Side-chain swaps in a nanobody against an SRPBCC domain protein

The binder covers a stretch of helix, the loop that follows it and a neighboring strand on its target, an SRPBCC domain-containing protein from Bacillales. Every structure and binding effect described here is a computed prediction, and none is measured.

Target sequence: MLVPDIKHHVTLHAPIQQVWETVATSAGLVSWLMPNTFVQELGARFTMQSSPRGNWDGTIECEVVKLEAPNLLAFTWEGGGLTNLLVTIELTEQDGKTDVSLVHSGWTESTKAIRDMLDHGWVHHCFPRLAAQVEAS

Starting nanobody: QVQLQESGGGLVQPGGSLRLSCAASGSISSDYFMGWYRQAPGKQREPVAISFPDGGTTYAEPVKGRFTISRDNAQNKVYLQMNSLKPEDTAVYYCWLLDLDRWSLSWGQGTQVTVSS

Folding the sequences together gives this model.
Amino acid sequence: MLVPDIKHHVTLHAPIQQVWETVATSAGLVSWLMPNTFVQELGARFTMQSSPRGNWDGTIECEVVKLEAPNLLAFTWEGGGLTNLLVTIELTEQDGKTDVSLVHSGWTESTKAIRDMLDHGWVHHCFPRLAAQVEAS
Amino acid sequence: QVQLQESGGGLVQPGGSLRLSCAASGSISSDYFMGWYRQAPGKQREPVAISFPDGGTTYAEPVKGRFTISRDNAQNKVYLQMNSLKPEDTAVYYCWLLDLDRWSLSWGQGTQVTVSS
Repeated sequence: MLVPDIKHHVTLHAPIQQVWETVATSAGLVSWLMPNTFVQELGARFTMQSSPRGNWDGTIECEVVKLEAPNLLAFTWEGGGLTNLLVTIELTEQDGKTDVSLVHSGWTESTKAIRDMLDHGWVHHCFPRLAAQVEAS
Repeated sequence: QVQLQESGGGLVQPGGSLRLSCAASGSISSDYFMGWYRQAPGKQREPVAISFPDGGTTYAEPVKGRFTISRDNAQNKVYLQMNSLKPEDTAVYYCWLLDLDRWSLSWGQGTQVTVSS
């Protein structure tokens, strides 16, 4: 309640299998989110890489905690002073289009400034790249 | 526009070594990731190694301790030294480059690595 989740919903003009291949594979994720070592396997640990900042090397440590292809992927997010964060991506298909729900949860008062920066990044960088990737055909 | 050309693939026996290289040409910013993916028949393309703009590296779990990525920024080249090769390493290896200024992802054509006795 005091620090709300990051939540976004977008409709992509592409079938669910194409969107799934873009959000839930390593090669897909690098096209819109970050360089990574993602493995599509429940319990798999992987990293994502952002630019280094200050004394942080830019590494985000992740673990796949939910996986139900082609509808659900959730993974943890730790790094840069952040802990106990979770990204949940849920896909549903309606009328040949894919509804994407993203929730990035676990924020506290002490991490609110970073939350707001990442919310901006999701909206202004990540989702436009994702749309361009799956709707370019 | 960035063009990537891989070389160094081939046939090698289990336990052997191979060195891949990838040359990038074209309009490349000063700030980019390079790395390697691989794809075995019937499988999804999977990550192998990442070279960071600042000189850092990371590796996928199946190759840690056996593969080493390195980078020549003056020539815009990346290399993959592959030691202790196993039949499971048989795949087409793809070089990639992510230009951070434009968020432009480029792929090479791939080079075949076959590990067989």

Residues are numbered sequentially along each chain, without an antibody numbering scheme. Every swap is in the binder, and each trial is built on and compared with the reference, the best design up to that point.

1. W103I replaces a CDR3 tryptophan that hydrogen-bonds to the backbone of target S31 and rests against target L33, M34 and R129. Would dropping this variant mean missing a better binder? No, predicted binding declines sharply. Isoleucine meets only target H125 and R129, and the hydrogen bond is gone. A short, branched side chain probably cannot fill the space that a flat ring occupies beside the helix.

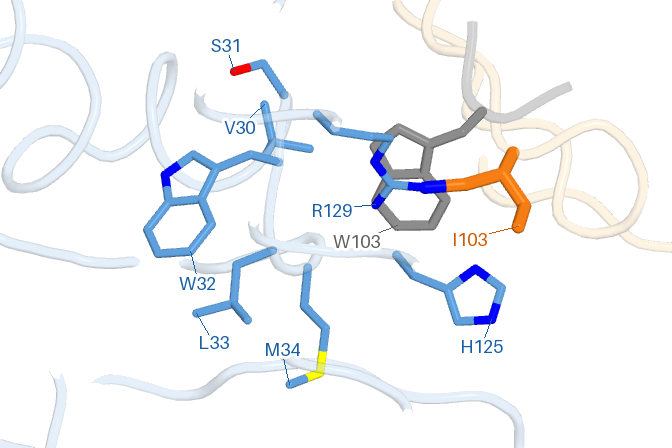
W103I is shown with target S31, L33, M34, H125 and R129, with the old side chain in gray, the new one in orange and target residues in blue. The close-ups each come from a single predicted structure, whose polar contacts are dashed; the description keeps to bonds found in a majority of the models.

2. L105I changes a CDR3 leucine lying against V30 and S31 of the target helix. Does the binder become less sticky toward the target? Yes, it is predicted to be less sticky. Isoleucine keeps V30 but loses S31, and binder W103 loses touch with target L33. The altered shape may unsettle the neighboring ring, though the contacts do not establish the cause.

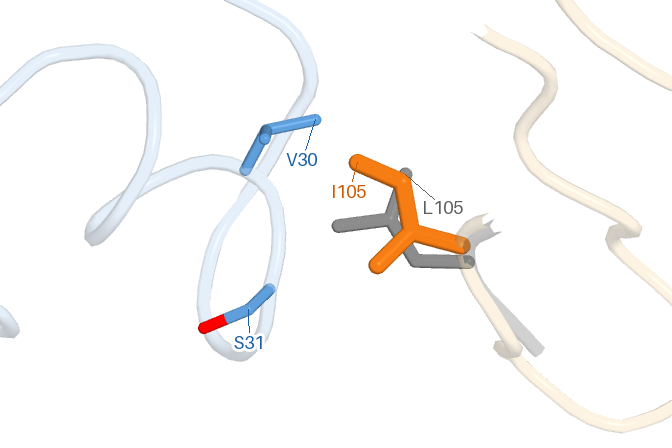
L105I is shown with target V30 and S31.

3. Y59R+W103F changes a CDR2 tyrosine that grazes target T37, along with the tryptophan bonded to the target's S31 backbone. Does the pair improve, impair or maintain binding? It likely improves it, and this variant becomes the reference. R59 makes no lasting target contact, F103 sits against target S31, W32 and R129, and binder D54 now reaches target P52. A smaller aromatic ring seems to suit the site, but neither swap can be credited alone.

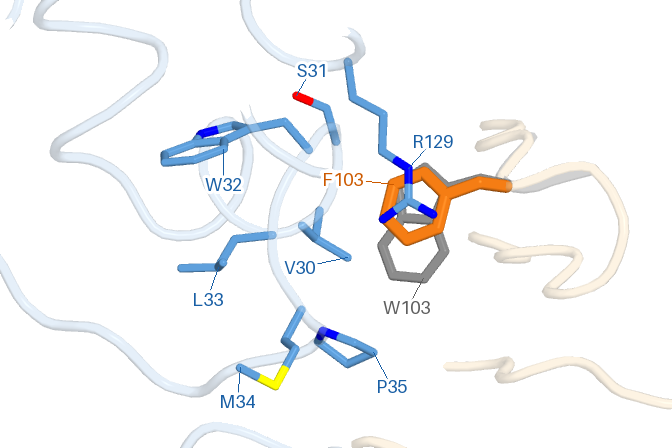
W103F is shown with target S31, W32, L33, M34 and R129.

4. L105T puts threonine in place of the leucine touching target V30 and S31. Is this variant worse at binding than the reference? Yes, it is predicted to be far worse, and the binder can no longer be placed reliably on the target. Threonine brings a hydroxyl next to the greasy V30, which suggests that this position needs a nonpolar side chain.

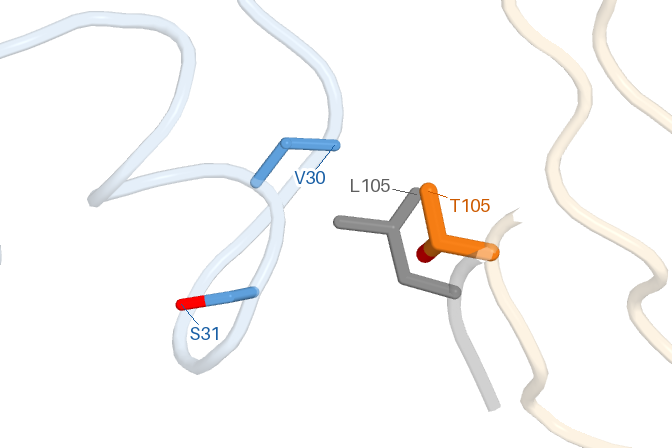
L105T is shown with target V30 and S31.

5. F33L replaces a CDR1 phenylalanine that spans P35 in the target's loop and Q49 in its strand. Is the variant a poorer binder than the reference? Yes, much poorer in the prediction, with no dependable bound arrangement. Leucine is still hydrophobic, so the missing feature is probably the ring, whose flat face can stack against a proline.

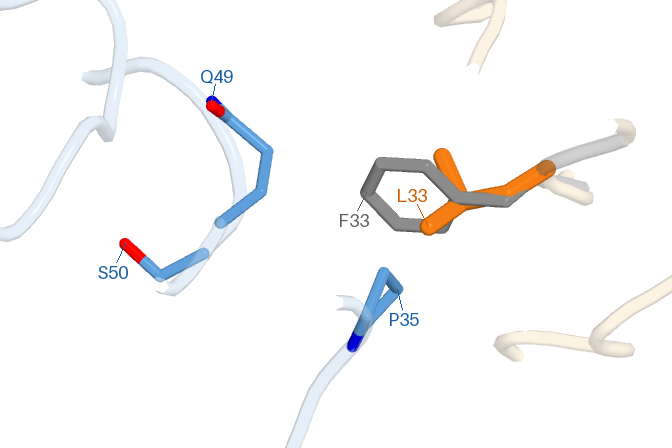
F33L is laid onto the earlier design's pose, beside target P35, Q49 and S50.

6. F103Y adds a hydroxyl to the ring that sits against target S31, W32 and R129. Would it make the binder better? Probably, yes: predicted binding improves, and Y103 joins R59 in the reference. Tyrosine stays against W32 and R129 and forms hydrogen bonds to the target backbone at V30, L33 and M34. The likely gain is that the hydroxyl satisfies backbone groups where the helix ends, while the ring keeps its packing.

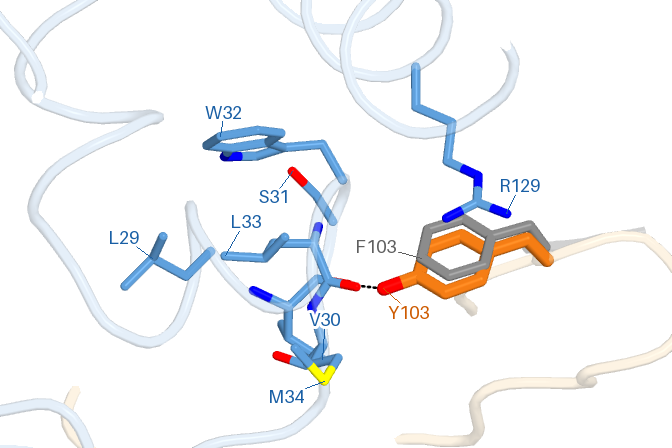
F103Y is shown with target V30, W32, L33, M34 and R129.

7. L98Y+L105F enlarges two CDR3 leucines, the first touching target P35 and the second target V30 and S31. Would setting this variant aside mean losing a better binder? No, predicted binding falls steeply, and no trustworthy complex emerges. The bulkier rings may crowd the helix and loop, but the pairing hides whether one swap or both are responsible.

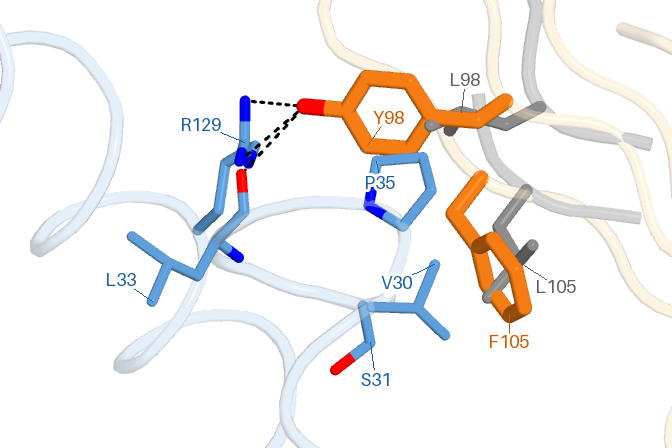
L98Y+L105F is shown with target V30, S31 and P35.

8. Y103L replaces the tyrosine that bonds to the target backbone at V30, L33 and M34. Does the binder become less sticky? Yes, it is expected to be much less sticky. Leucine only brushes target H125 and R129, losing the hydrogen bonds and the contact with W32. Together with W103I, this suggests that the site needs an aromatic ring and that hydrophobicity alone is not enough.

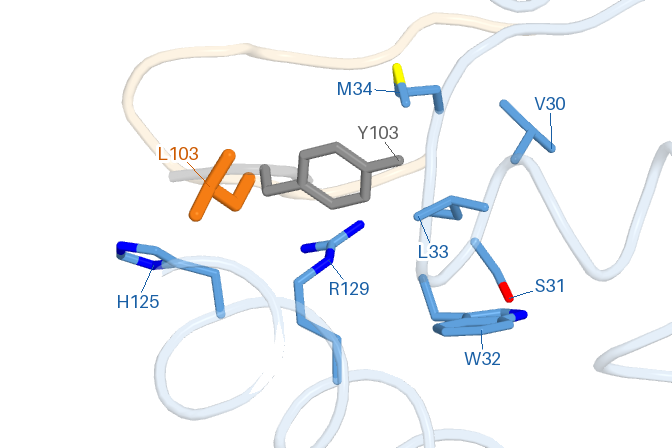
Y103L is shown with target V30, W32, L33, M34, H125 and R129.

9. F33V puts valine in place of the phenylalanine spanning target P35 and Q49. Is binding improved, impaired or maintained? It is likely impaired, and severely, with the binder's position left uncertain. Valine lacks a ring and is shorter than leucine, so it presumably cannot bridge the loop and the strand.

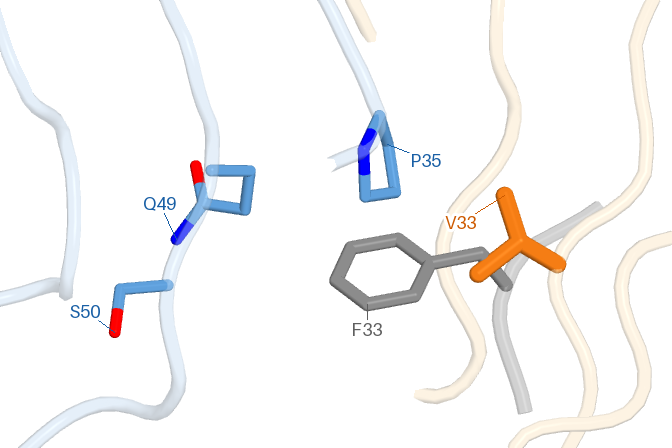
F33V is shown with target P35, Q49 and S50.

10. I50N changes a CDR2 isoleucine that rests on P35 and N36 of the target loop. Is this variant worse at binding than the reference? Yes, it is computed to be far worse, and no convincing bound pose is found. Asparagine might seem a natural partner for N36, but a polar amide is probably a poor substitute for hydrocarbon next to the proline.

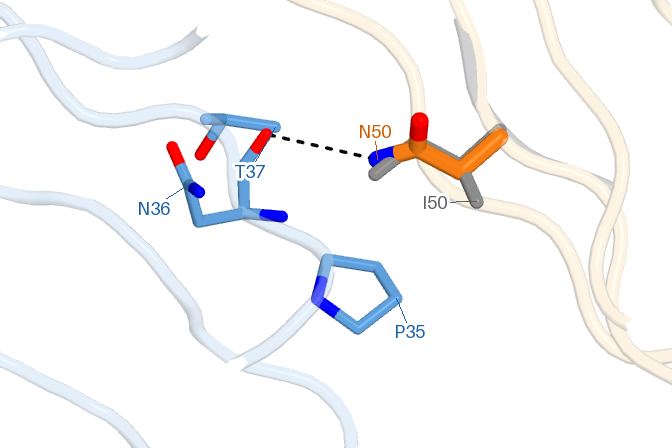
I50N is shown with target P35, N36 and T37.

11. F33A+Y103F removes the ring that meets target P35 and Q49, as well as the hydroxyl of the tyrosine bonded to the target backbone. Is the variant a poorer binder than the reference? Yes, it is predicted to be much poorer and has no reliable placement. Both swaps may cost something. However, the design from trial 3 also carries F103, holds its pose and differs only at binder position 33, which points to alanine as the main problem.

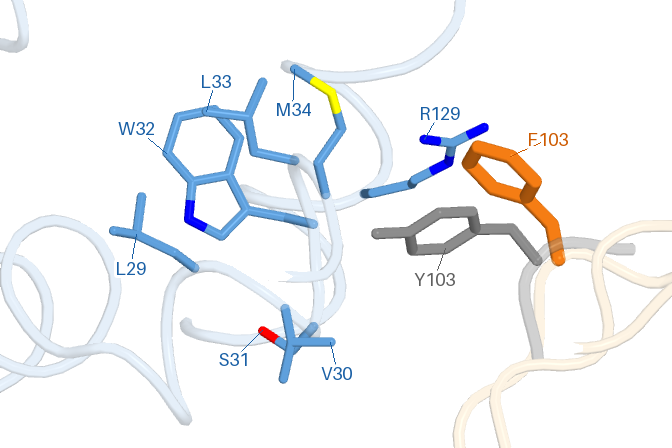
Y103F is laid onto the earlier design's pose, beside target V30, W32, L33, M34 and R129.

12. D54Y replaces a CDR2 aspartate that touches P52, in the target loop just beyond the strand. Would it make the binder better? Probably, yes: modelled binding improves, and Y54 is carried forward with R59 and Y103. Tyrosine lies against target S51 and P52 and hydrogen-bonds to the backbone of target S50, while binder Y103 gains contact with target S31. The ring likely covers the proline better than a small charged group does. Removing a negative charge near target D57 might also help.

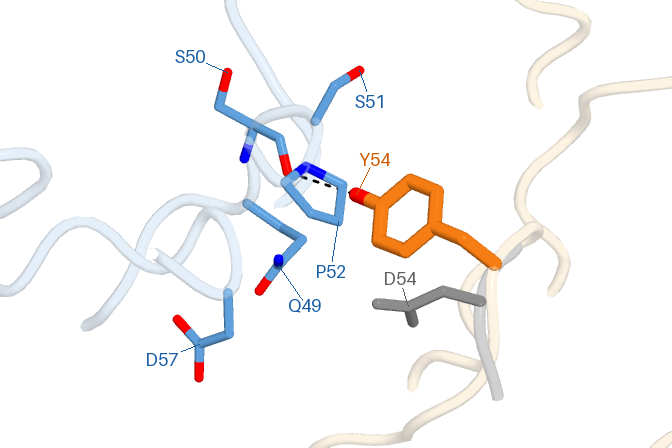
D54Y is shown with target S50, S51, P52 and D57.

13. L105V shortens the leucine beside target V30 and S31. Would passing over this variant mean missing a better binder? No, it is predicted to bind about the same, so the reference keeps its leucine. Valine holds on to V30 and gives up S31. Its tolerance, set against the similarly shaped threonine, supports a need for nonpolar character. Isoleucine also keeps only V30 yet fares worse, in an earlier reference, and these contacts do not explain the difference.

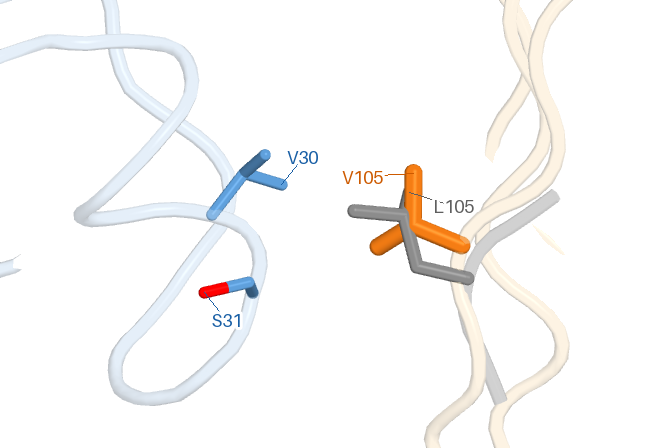
L105V is shown with target V30 and S31.

14. F33V again replaces the phenylalanine against target P35 and Q49, now in the reference containing Y54. Does the binder become less sticky? Yes, predicted binding weakens, though less drastically than in trial 9. Valine only skims P35, and binder F52 picks up contact with that proline. Binder W96 loses P35, Y54 loses its bond to target S50, and Y103 loses target S31. The ring at position 33 thus seems to help seat the surrounding side chains too.

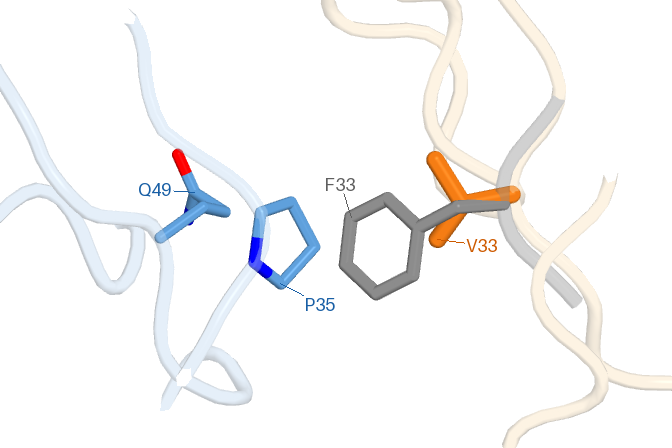
F33V is shown with target P35 and Q49.

15. F33L also returns on the Y54 reference, replacing the same ring between target P35 and Q49. Does it improve, impair or maintain binding? It likely impairs it greatly, and the binder finds no credible position. Y54 apparently cannot make up for the missing ring. The contacts leave open why leucine fares worse here than the smaller valine.

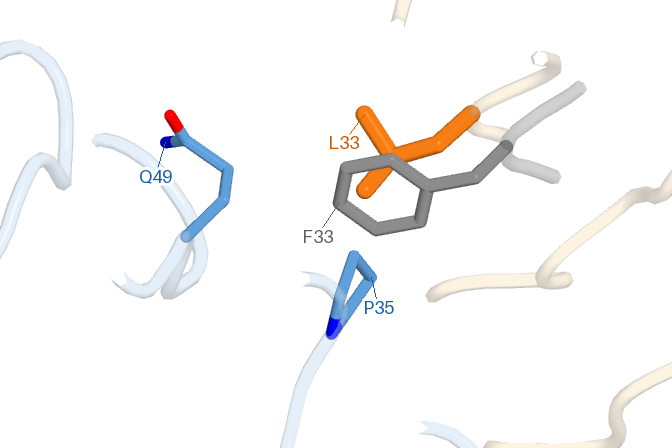
F33L is shown with target P35 and Q49.

16. I50T replaces the isoleucine against target P35 and N36 with a smaller, polar residue that is also branched. Is this variant worse at binding than the reference? Yes, the prediction is far worse. Threonine keeps no consistent hold on the target, and binder Y54 loses its hydrogen bond to target S50. As with asparagine, the likely cause is the loss of nonpolar bulk against the loop.

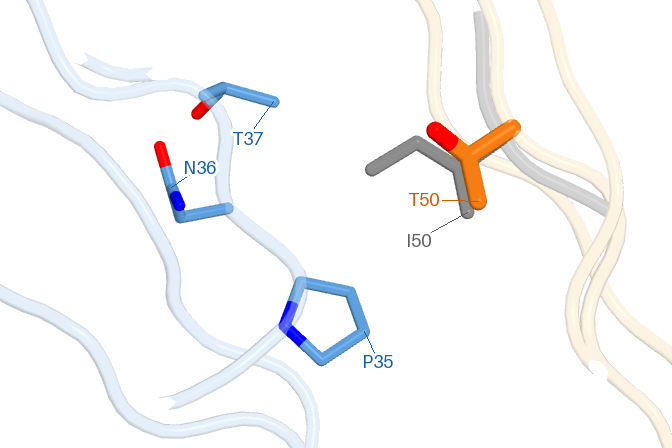
I50T is shown with target P35, N36 and T37.

The best design overall comes from trial 12 and carries D54Y+Y59R+W103Y. It is predicted to bind far better than the starting nanobody, and its interface is modelled with confidence.

Final nanobody: QVQLQESGGGLVQPGGSLRLSCAASGSISSDYFMGWYRQAPGKQREPVAISFPYGGTTRAEPVKGRFTISRDNAQNKVYLQMNSLKPEDTAVYYCWLLDLDRYSLSWGQGTQVTVSS

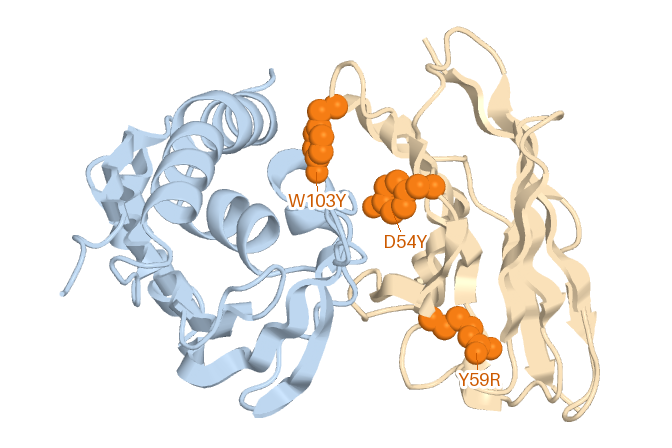
The whole final complex is shown with the target in pale blue, the binder in pale orange and the side chains that differ from the start as orange spheres.

On this target, the predictions favor a nonpolar cluster around P35, flanked by tyrosines that bond to the target's backbone. The cluster comprises binder F33, I50, W96 and L98, with the ring at 33 and the hydrophobic bulk at 50 the best supported. Binder position 103 favors an aromatic residue, especially a tyrosine that reaches the backbone at target V30, L33 and M34. Position 54 favors tyrosine over aspartate against target S50 to P52, and position 105 suits leucine or valine beside target V30.

Binder Y37, R45, P47 and W107 cover target S26 and A27, and binder F52 meets target Q49, but these positions are untested, as is W96. R59 has no demonstrated role of its own. The predictions argue against aliphatic replacements at binder positions 33 and 103, polar residues at 50 and 105, isoleucine at 105, and enlarging 98 and 105 to aromatic rings together.